Biochemist: The target is a calcineurin-like phosphoesterase domain-containing protein from a Chloroflexota bacterium.

Target sequence: MADDLHLVDYGLFGVGALRFARDRPNTEVLLGNHEVAMLWALRDQTRIGWWISIGGQRHDLDELRKDEPLQQWVRERPALVKLSDGTLVQHCGNDAYLRIGSAVDSINQGVKELLQSGDEPLLWDLLSSANIFETQPARLDRYLELMQGRRVVFGHKPHGGSKAMRYHGGKAINFDGGLSTSHRLYRRGAPPAASVGPLDP

Starting nanobody, numbered sequentially rather than by an antibody scheme: EVQLVESGGGLVQAGGSLRLSCAASGSNIIALLERWYRQAPGKQRELVASISMLGGTDYVDSVKGRFTISRDNAENTLYLQMNSLKPEDTAVYYCWDIDYDNLDVDYWGQGTQVTVSS

Structure prediction before any mutation:
């Protein structure tokens, strides 16, 4: 597994950023709550008002509606990945995924099934729940043990700085710098995205 | 107060099948995660299979396609169906769970011996 994998969380950049990330080599885009909301608003026009209220742009829905390959690609994004060094990368910094699985493959399959079935309350909860790993090291330690992971990298909620924030000796790392977009940790030149790679000791 | 009791182990020839059961005594625990582990003589205990509260399953590669973890909510019993058994599956098998509300406390069964002869 490449240590220079880019991770992209949806933000204010919309469909253009998704296309850029899709076409970029060594780049993995995670499914986040905004991607799910966008897909729901495409499917159900009564959701467009809600999509806008959470920061979505009508323009992005119009563009995505015309691009079925991109829609399908978004539906196929993993909810989390595990790097070769045991780093888990996920959207929210919590242990909610344990309700649907205890390994990357089972969790990603469960999320994909929830997305297809339209079980919106559970899926939304999994992808929009509060970060807890910054302040609850016992739950972090237990999560890492059960997932057989070395550390967890996440975003979703700002930490107020422009750099990744490390917690509990680097076992939890928040990449979201308070701009509703991920920032690069490892690579340059990409749109707002978290880059995941080996962390300096 | 919570007790897990395994049963269904025994001696079986290679290629055979066994079904292990793990009954939880009297508790209203909502298990977040339930697992089977096994330990061969002189080896470390290893994960075999997991099932989550909402039904997602995971397996170690060496048993995929041969073993199936399942749960009967009405009987509050965890199962491991073991097919196409091999001598290397010989071990003491343990069930394990973790409470939804208290992740610091896990429970272990006493184990049941599975012996697969060639």
């Amino acid at each position: 597994m490449a240590d220079d994998l880019h991770l992209v969380d949806y933000g204010l950049f919309g469909v253009g950023a998704l296309r850029f990330a899709r076409d970029r080599p060594n780049t993995e885009v995670l499914l986040g709550n905004h991607e799910v909301a966008m897909l729901w608003a495409l499917r159900d026009q009564t959701r467009i008002g809600w999509w806008i209220s959470i920061g979505g742009q009508r323009h992005d829905l119009d563009e995505l509606r015309k691009d079925e390959p991109l829609q399908q690609w978004v539906r196929e994004r993993p909810a989390l990945v595990k790097l070769s060094d045991g780093t888990l990368v996920q959207h929210c910094g919590n242990d909610a995924y344990l309700r649907i699985g205890s390994a990357v493959d089972s969790i990603n399959q469960g999320v994909k099934e929830l997305l297809q079935s339209g079980d919106e309350p559970l899926l939304w909860d999994l992808l929009s729940s509060a970060n807890i790993f910054e302040t609850q090291p016992a739950r972090l330690d237990r999560y890492l043990e059960l997932m057989q992971g070395r550390r967890v990298v996440f975003g979703h909620k700002p930490h107020g700085g422009s750099k990744a924030m490390r917690y509990h000796g680097g076992k939890a790392i928040n990449f979201d710098g308070g701009l509703s977009t991920s920032h690069r940790l490892y690579r340059r030149g990409a749109p707002p995205a978290a880059s995941v790679g080996p962390l300096d000791p | 107060e919570v007790q897990l009791v395994e049963s269904g182990g025994g001696l079986v020839q290679a290629g055979g099948s066994l079904r292990l059961s793990c009954a939880a005594s009297g508790s209203n625990i909502i298990a977040l995660l339930e697992r089977w582990y096994r330990q061969a003589p002189g080896k470390q205990r290893e994960l075999v299979a997991s099932i989550s509260m909402l039904g997602g399953t995971d397996y170690v590669d060496s048993v995929k396609g041969r073993f199936t973890i399942s749960r009967d909510n009405a009987e509050n019993t965890l199962y491991l169906q073991m097919n196409s058994l091999k001598p290397e599956d010989t071990a003491v098998y343990y069930c394990w769970d973790i409470d939804y509300d208290n992740l610091d406390v896990d429970y272990w069964g006493q184990g049941t011996q599975v012996t697969v002869s060639s």

Structural biologist: Every structure and outcome here is computed, and none is measured.

Biochemist: What does E34Q do in the binder's CDR1?

Structural biologist: Glu34 has no stable contact with the target. Predicted binding is stronger with the replacement, so this mutant becomes the template, the best design so far. Gln34 makes no stable contact either, though binder Leu103 now rests against target Arg142. Removing the charge may help indirectly.

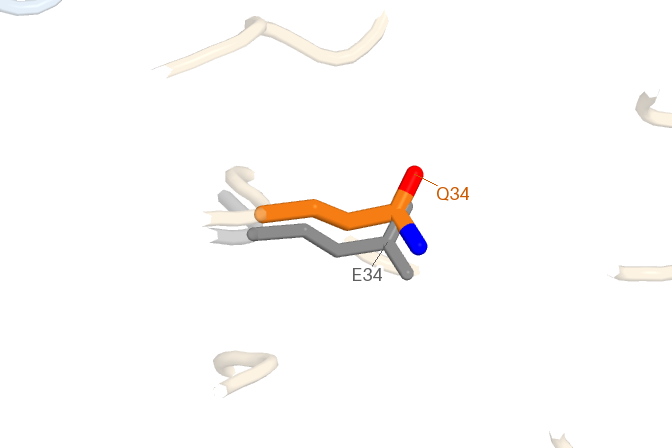
E34Q, with the old side chain gray and the new one orange; target residues, blue in these close-ups, are too distant to appear. Each close-up shows one of several predicted models, with close polar atoms joined by dashes; the text goes by what most predictions agree on, which may be fewer bonds.

Biochemist: What about S52A in CDR2 with Y100L in CDR3?

Structural biologist: Ser52 hydrogen-bonds to the backbone of target Arg99 and Ile100 and touches Ile100, while Tyr100 lies against Arg99. The pair is predicted to boost binding and is carried forward. Ala52 fits against target Ile100 and Gly101, binder Leu100 has no lasting contact, and binder Gly56 gains a backbone-to-backbone hydrogen bond with Ile100. The smaller alanine may let CDR2 settle closer, but neither replacement can be credited alone.

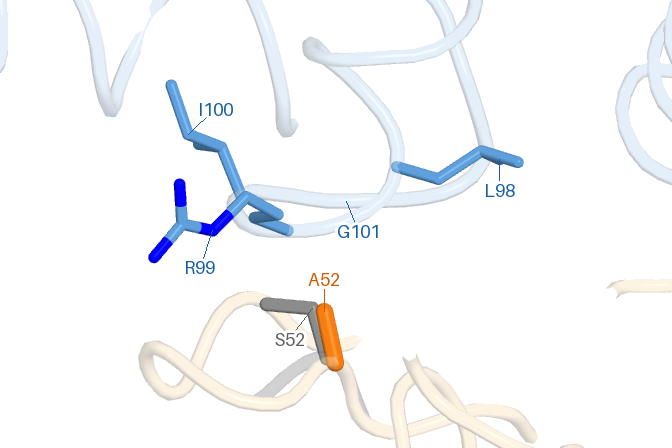
S52A beside target Leu98, Arg99, Ile100 and Gly101.

Biochemist: And L32F together with S50D?

Structural biologist: Binder Leu32 sits against target Leu98 and Arg99, and Ser50 only brushes target Ser102. Predicted affinity is much lower, so the template stays. Phe32 loses the leucine's contacts. Asp50 hydrogen-bonds to Ser102 and CDR3 gains contacts, including a salt bridge from binder Asp101 to Arg99, but binder Leu33 and Asp58 let go of Ser102, and Ala52 of Gly101. The gains apparently cannot offset that loosening.

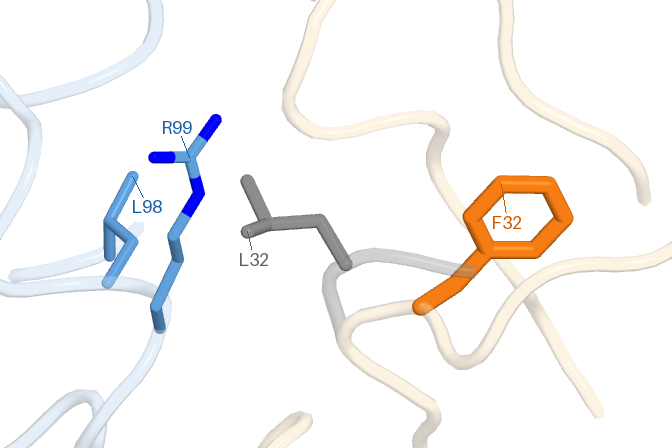
L32F near target Leu98 and Arg99.

Biochemist: Suppose I30T, I98L, D101Y and D104G come together.

Structural biologist: In the binder, Ile30 and Asp101 have no consistent contacts, Ile98 leans on target Arg142, and Asp104 grazes target Ala138. The combination is predicted to be advantageous and becomes the template. Binder Leu98 only skims target Arg142 and Leu146, and Thr30, Tyr101 and Gly104 make no stable contacts. The contacts do not explain the gain, and no single replacement is isolated.

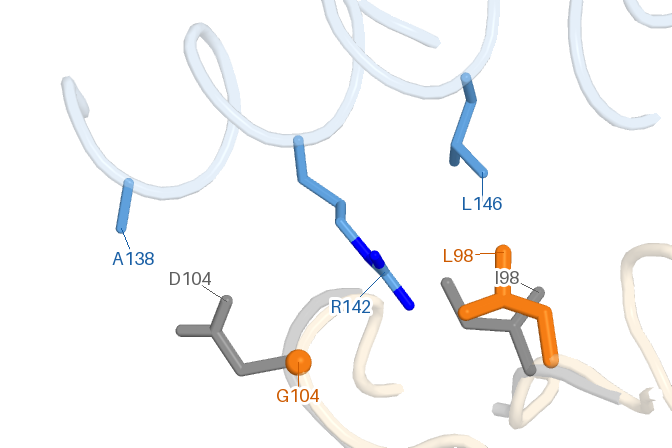
I98L and D104G with target Ala138, Arg142 and Leu146.

Biochemist: How does W96Y fare in CDR3?

Structural biologist: Trp96 rests on Leu146, in a target helix. Tyrosine is predicted to weaken binding greatly and is not kept. It makes only glancing contact with Arg142 and Leu146, although binder Arg35 now lies against Leu146. The larger indole probably covers that hydrophobic side chain better than a phenol can.

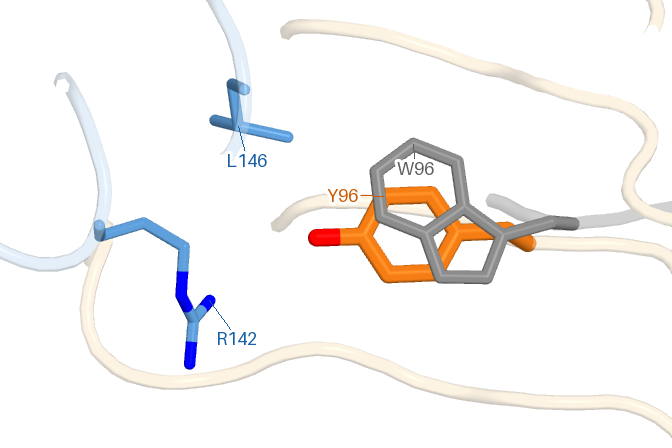
W96Y facing target Arg142 and Leu146.

Biochemist: What happens with L33F in CDR1?

Structural biologist: Leu33 touches both Ser102 and Leu146 of the target. Predicted binding is far weaker, and the template is unchanged. Phe33 keeps both partners and binder Leu100 reaches target Leu98, but binder Leu32 loses target Leu98 and Arg99, and Ala52 loses Gly101. The site seems fitted to leucine, with the bulkier ring displacing its neighbors.

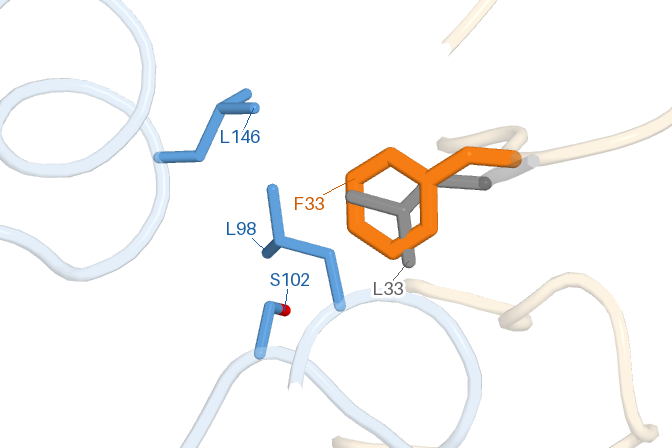
L33F among target Leu98, Ser102 and Leu146.

Biochemist: And L33N paired with L98E?

Structural biologist: These replace the binder's Leu33, which spans target Ser102 and Leu146, and its Leu98, at the fringe of Arg142 and Leu146. The mutant is predicted to be severely damaging and is dropped. No reliable binding pose emerges, so new contacts cannot be read. Polar groups may suit the surroundings of Leu146 poorly, though either replacement could be responsible.

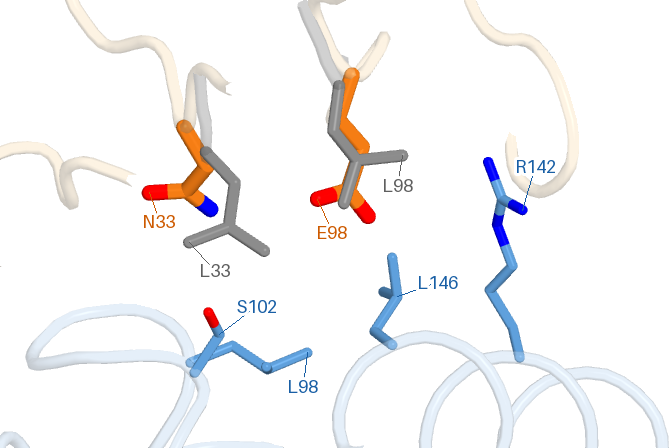
L33N and L98E laid onto the template's pose, with target Leu98, Ser102, Arg142 and Leu146.

Biochemist: In CDR2, what do M53D and D58L do?

Structural biologist: Met53 lies along target Arg99. Asp58 touches target Ala103 and hydrogen-bonds to Ser106 and to the backbone of Ser102 and Ala103. The pair is predicted to diminish binding sharply, so neither is retained. Asp53 keeps the Arg99 contact and adds a salt bridge, but Leu58 merely grazes Ser102. Binder Ser50 also loses the hydrogen bond it makes to Ser102 in the template, and Ala52 leaves Gly101. Leucine's side chain cannot accept hydrogen bonds, and the lost network plausibly outweighs the new bridge.

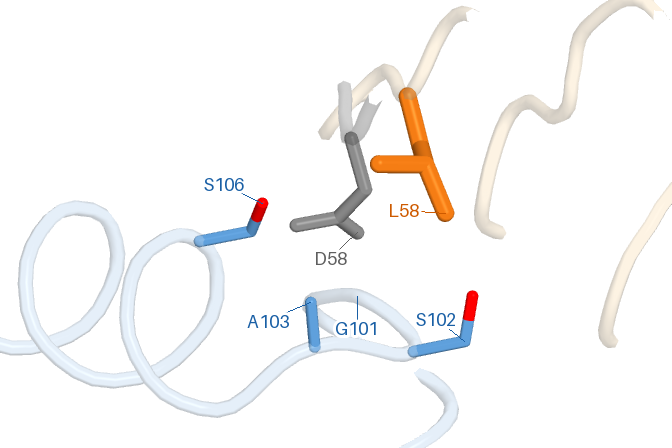
D58L beside target Gly101, Ser102, Ala103 and Ser106.

Biochemist: How about L33D with G56R?

Structural biologist: Leu33 contacts target Ser102 and Leu146, and Gly56 bonds backbone to backbone with target Ile100. Predicted affinity is far lower, and the template stands. The complex is too uncertain to assign contacts. Aspartate could put a charge against Leu146, or arginine could disturb a backbone shape that glycine allows.

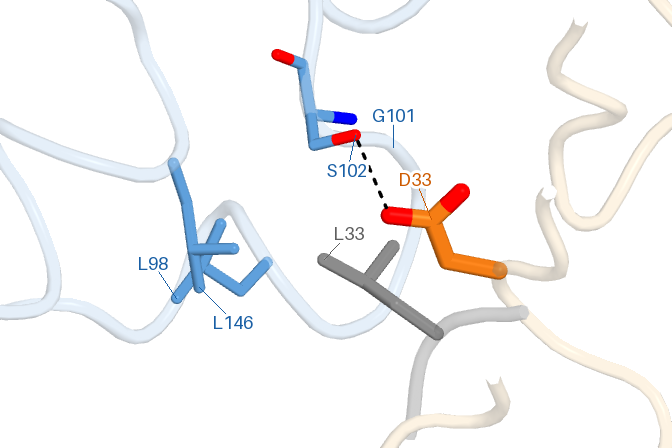
L33D with target Leu98, Gly101, Ser102 and Leu146.

Biochemist: What comes of R35K plus L98F?

Structural biologist: Binder Arg35 hydrogen-bonds to target Ser102 and the backbone of Leu146, while binder Leu98 lightly touches Arg142 and Leu146. Together the replacements are predicted to weaken binding markedly, and they are set aside. The mutant has no trustworthy pose. Lysine keeps the charge but lacks the branched guanidinium group that may be needed to reach both partners; Phe98 could also contribute.

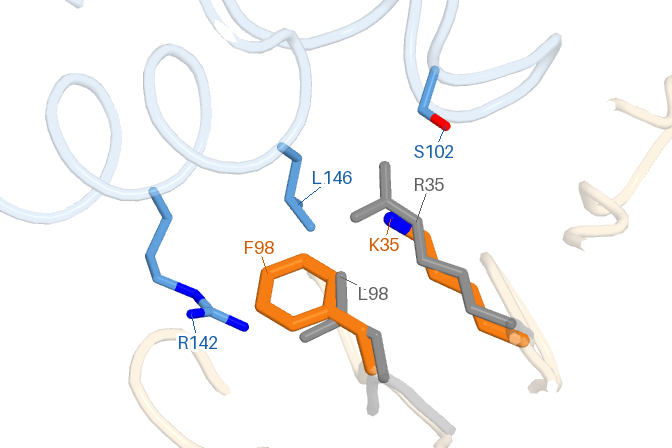
R35K and L98F near target Ser102, Arg142 and Leu146.

Biochemist: And L32G on its own?

Structural biologist: Leu32 covers target Leu98 and Arg99. With glycine, predicted binding is weaker, so leucine stays. Gly32 has no lasting contact; instead, binder Leu100 meets both target residues and binder Leu103 meets target Leu98. CDR3 seems to compensate only partly. Since Phe32 also loses these contacts, fit probably matters more than bulk.

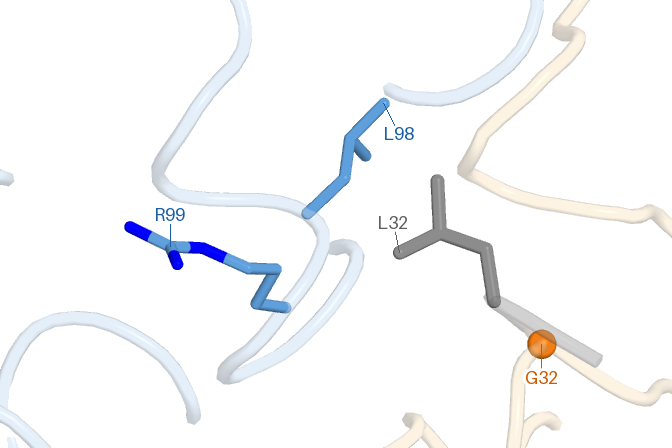
L32G next to target Leu98 and Arg99.

Biochemist: Take R35P, L54Y, L98F and D106N as one mutant.

Structural biologist: Arg35 bonds to target Ser102 and Leu146. Leu54 touches target Arg99 and Leu122 and shares a backbone hydrogen bond with Arg99. Binder Leu98 skims Arg142 and Leu146, and Asp106 forms a salt bridge with Arg142. The set is predicted to be highly damaging and is not adopted.

The binder shifts position. Pro35 touches Leu146, Tyr54 meets target Ile100 and Leu122, Phe98 meets target Leu98, Arg142 and Leu146, and Asn106 has no stable partner. Other contacts appear, including a salt bridge from binder Arg45 to target Glu145, but the polar links from binder positions 35, 54, 56 and 106 are gone. The added packing probably cannot make up for them.

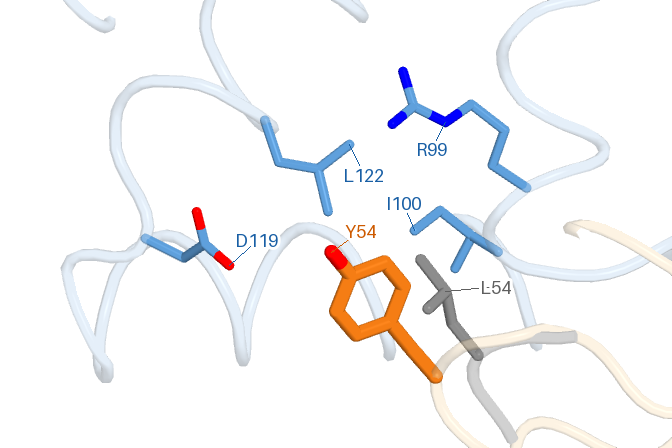
L54Y with target Arg99, Ile100, Asp119 and Leu122.

Biochemist: What does R35F do alone?

Structural biologist: It removes the arginine linking target Ser102 to the Leu146 backbone. Predicted binding is much weaker, and no dependable pose remains, so Arg35 is kept. A phenyl ring cannot donate those hydrogen bonds. Taken with the lysine and proline mutants, this suggests that arginine's particular reach and geometry matter.

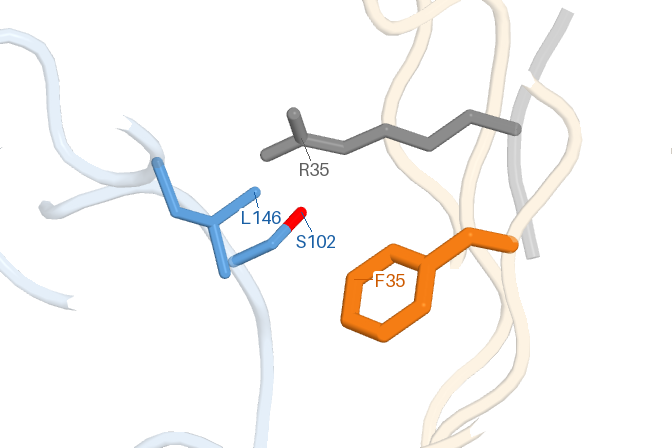
R35F near target Ser102 and Leu146.

Biochemist: What of S50V, M53F, G56R and D58E, all in CDR2?

Structural biologist: Ser50 hydrogen-bonds to target Ser102, Met53 touches Arg99, Gly56 bonds to the Ile100 backbone, and Asp58 holds Ser102, Ala103 and Ser106. This mutant is predicted to diminish binding steeply, leaving the template in place. Its placement on the target is unresolved. Every new side chain is larger, which may crowd a close-fitting loop, but the blame cannot be divided.

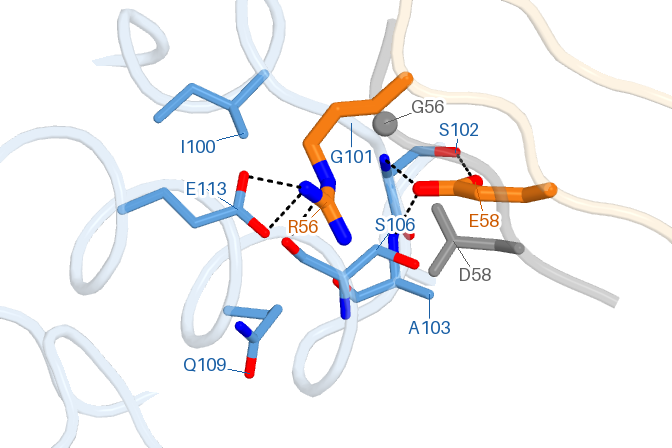
G56R and D58E by target Ile100, Gly101, Ser102, Ala103 and Ser106.

Biochemist: And S50N, A52S, M53Y and D58Y?

Structural biologist: Ser50, Met53 and Asp58 have the contacts just described, and Ala52 nestles against target Ile100 and Gly101. Predicted affinity is much lower, so none is carried forward. Again the pose is unreliable. Although all the new side chains can hydrogen-bond, they may be the wrong shapes for this stretch of the target, particularly tyrosine in place of the compact aspartate.

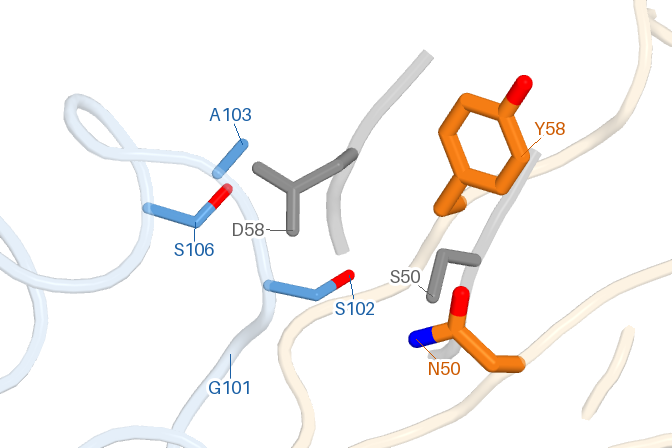
S50N and D58Y alongside target Gly101, Ser102, Ala103 and Ser106.

Biochemist: How do L33N, S50N, L98M and L103S fare together?

Structural biologist: Leu33 touches target Ser102 and Leu146, Ser50 bonds to Ser102, and binder Leu98 brushes Arg142 and Leu146. Binder Leu103 lies against target Asp95 and Arg142, with a backbone hydrogen bond to Arg142. The combination is predicted to weaken binding severely and is discarded. No credible pose is found. Lost hydrophobic packing is a plausible cause, consistent with the other mutants that make position 33 polar, though none isolates that change.

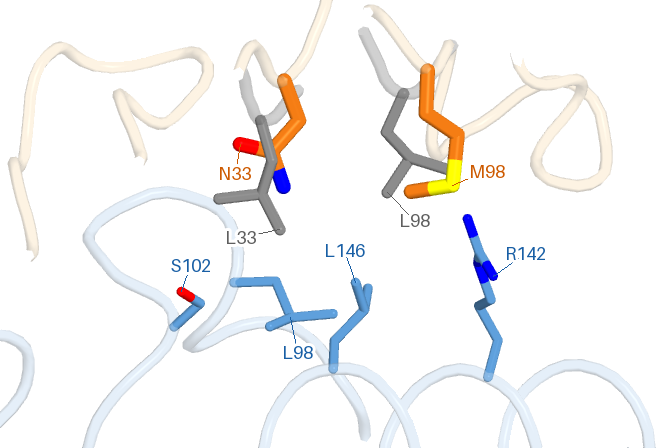
L33N and L98M with target Leu98, Ser102, Arg142 and Leu146.

Biochemist: Which design is best overall?

Structural biologist: The template carrying I30T, E34Q, S52A, I98L, Y100L, D101Y and D104G. Its predicted binding is far stronger than the starting nanobody's, and its interface is modelled with confidence.

Final sequence: EVQLVESGGGLVQAGGSLRLSCAASGSNITALLQRWYRQAPGKQRELVASIAMLGGTDYVDSVKGRFTISRDNAENTLYLQMNSLKPEDTAVYYCWDLDLYNLGVDYWGQGTQVTVSS

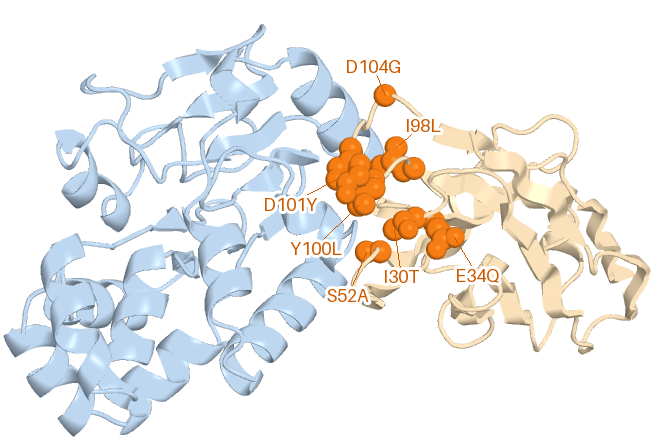
The whole final complex, with the target pale blue, the binder pale orange and side chains that differ from the start as orange spheres.

Biochemist: So what does this target want from a binder?

Structural biologist: The predictions favor a close fit along target Leu98 to Ser106 and around Arg142 and Leu146. Single replacements give the clearest evidence: binder Leu32 against target Leu98 and Arg99, Leu33 and Arg35 each bridging Ser102 and Leu146, Trp96 covering Leu146, and neutral glutamine rather than glutamate at 34.

Combined replacements support the rest less directly. In CDR2, the predictions favor small residues at 50, 52 and 56, Met53 and Leu54 against target Arg99, and Asp58 accepting hydrogen bonds from Ser102, Ala103 and Ser106. In CDR3, binder Leu103 and Asp106 supply packing and an opposite charge for target Arg142.

They disfavor aromatic rings at 32 and 33, glycine at 32, a smaller ring at 96 and loss of Arg35, and probably also polar residues at 33 and added bulk in CDR2. New salt bridges do not rescue the mutants that give up established hydrogen bonds and packing.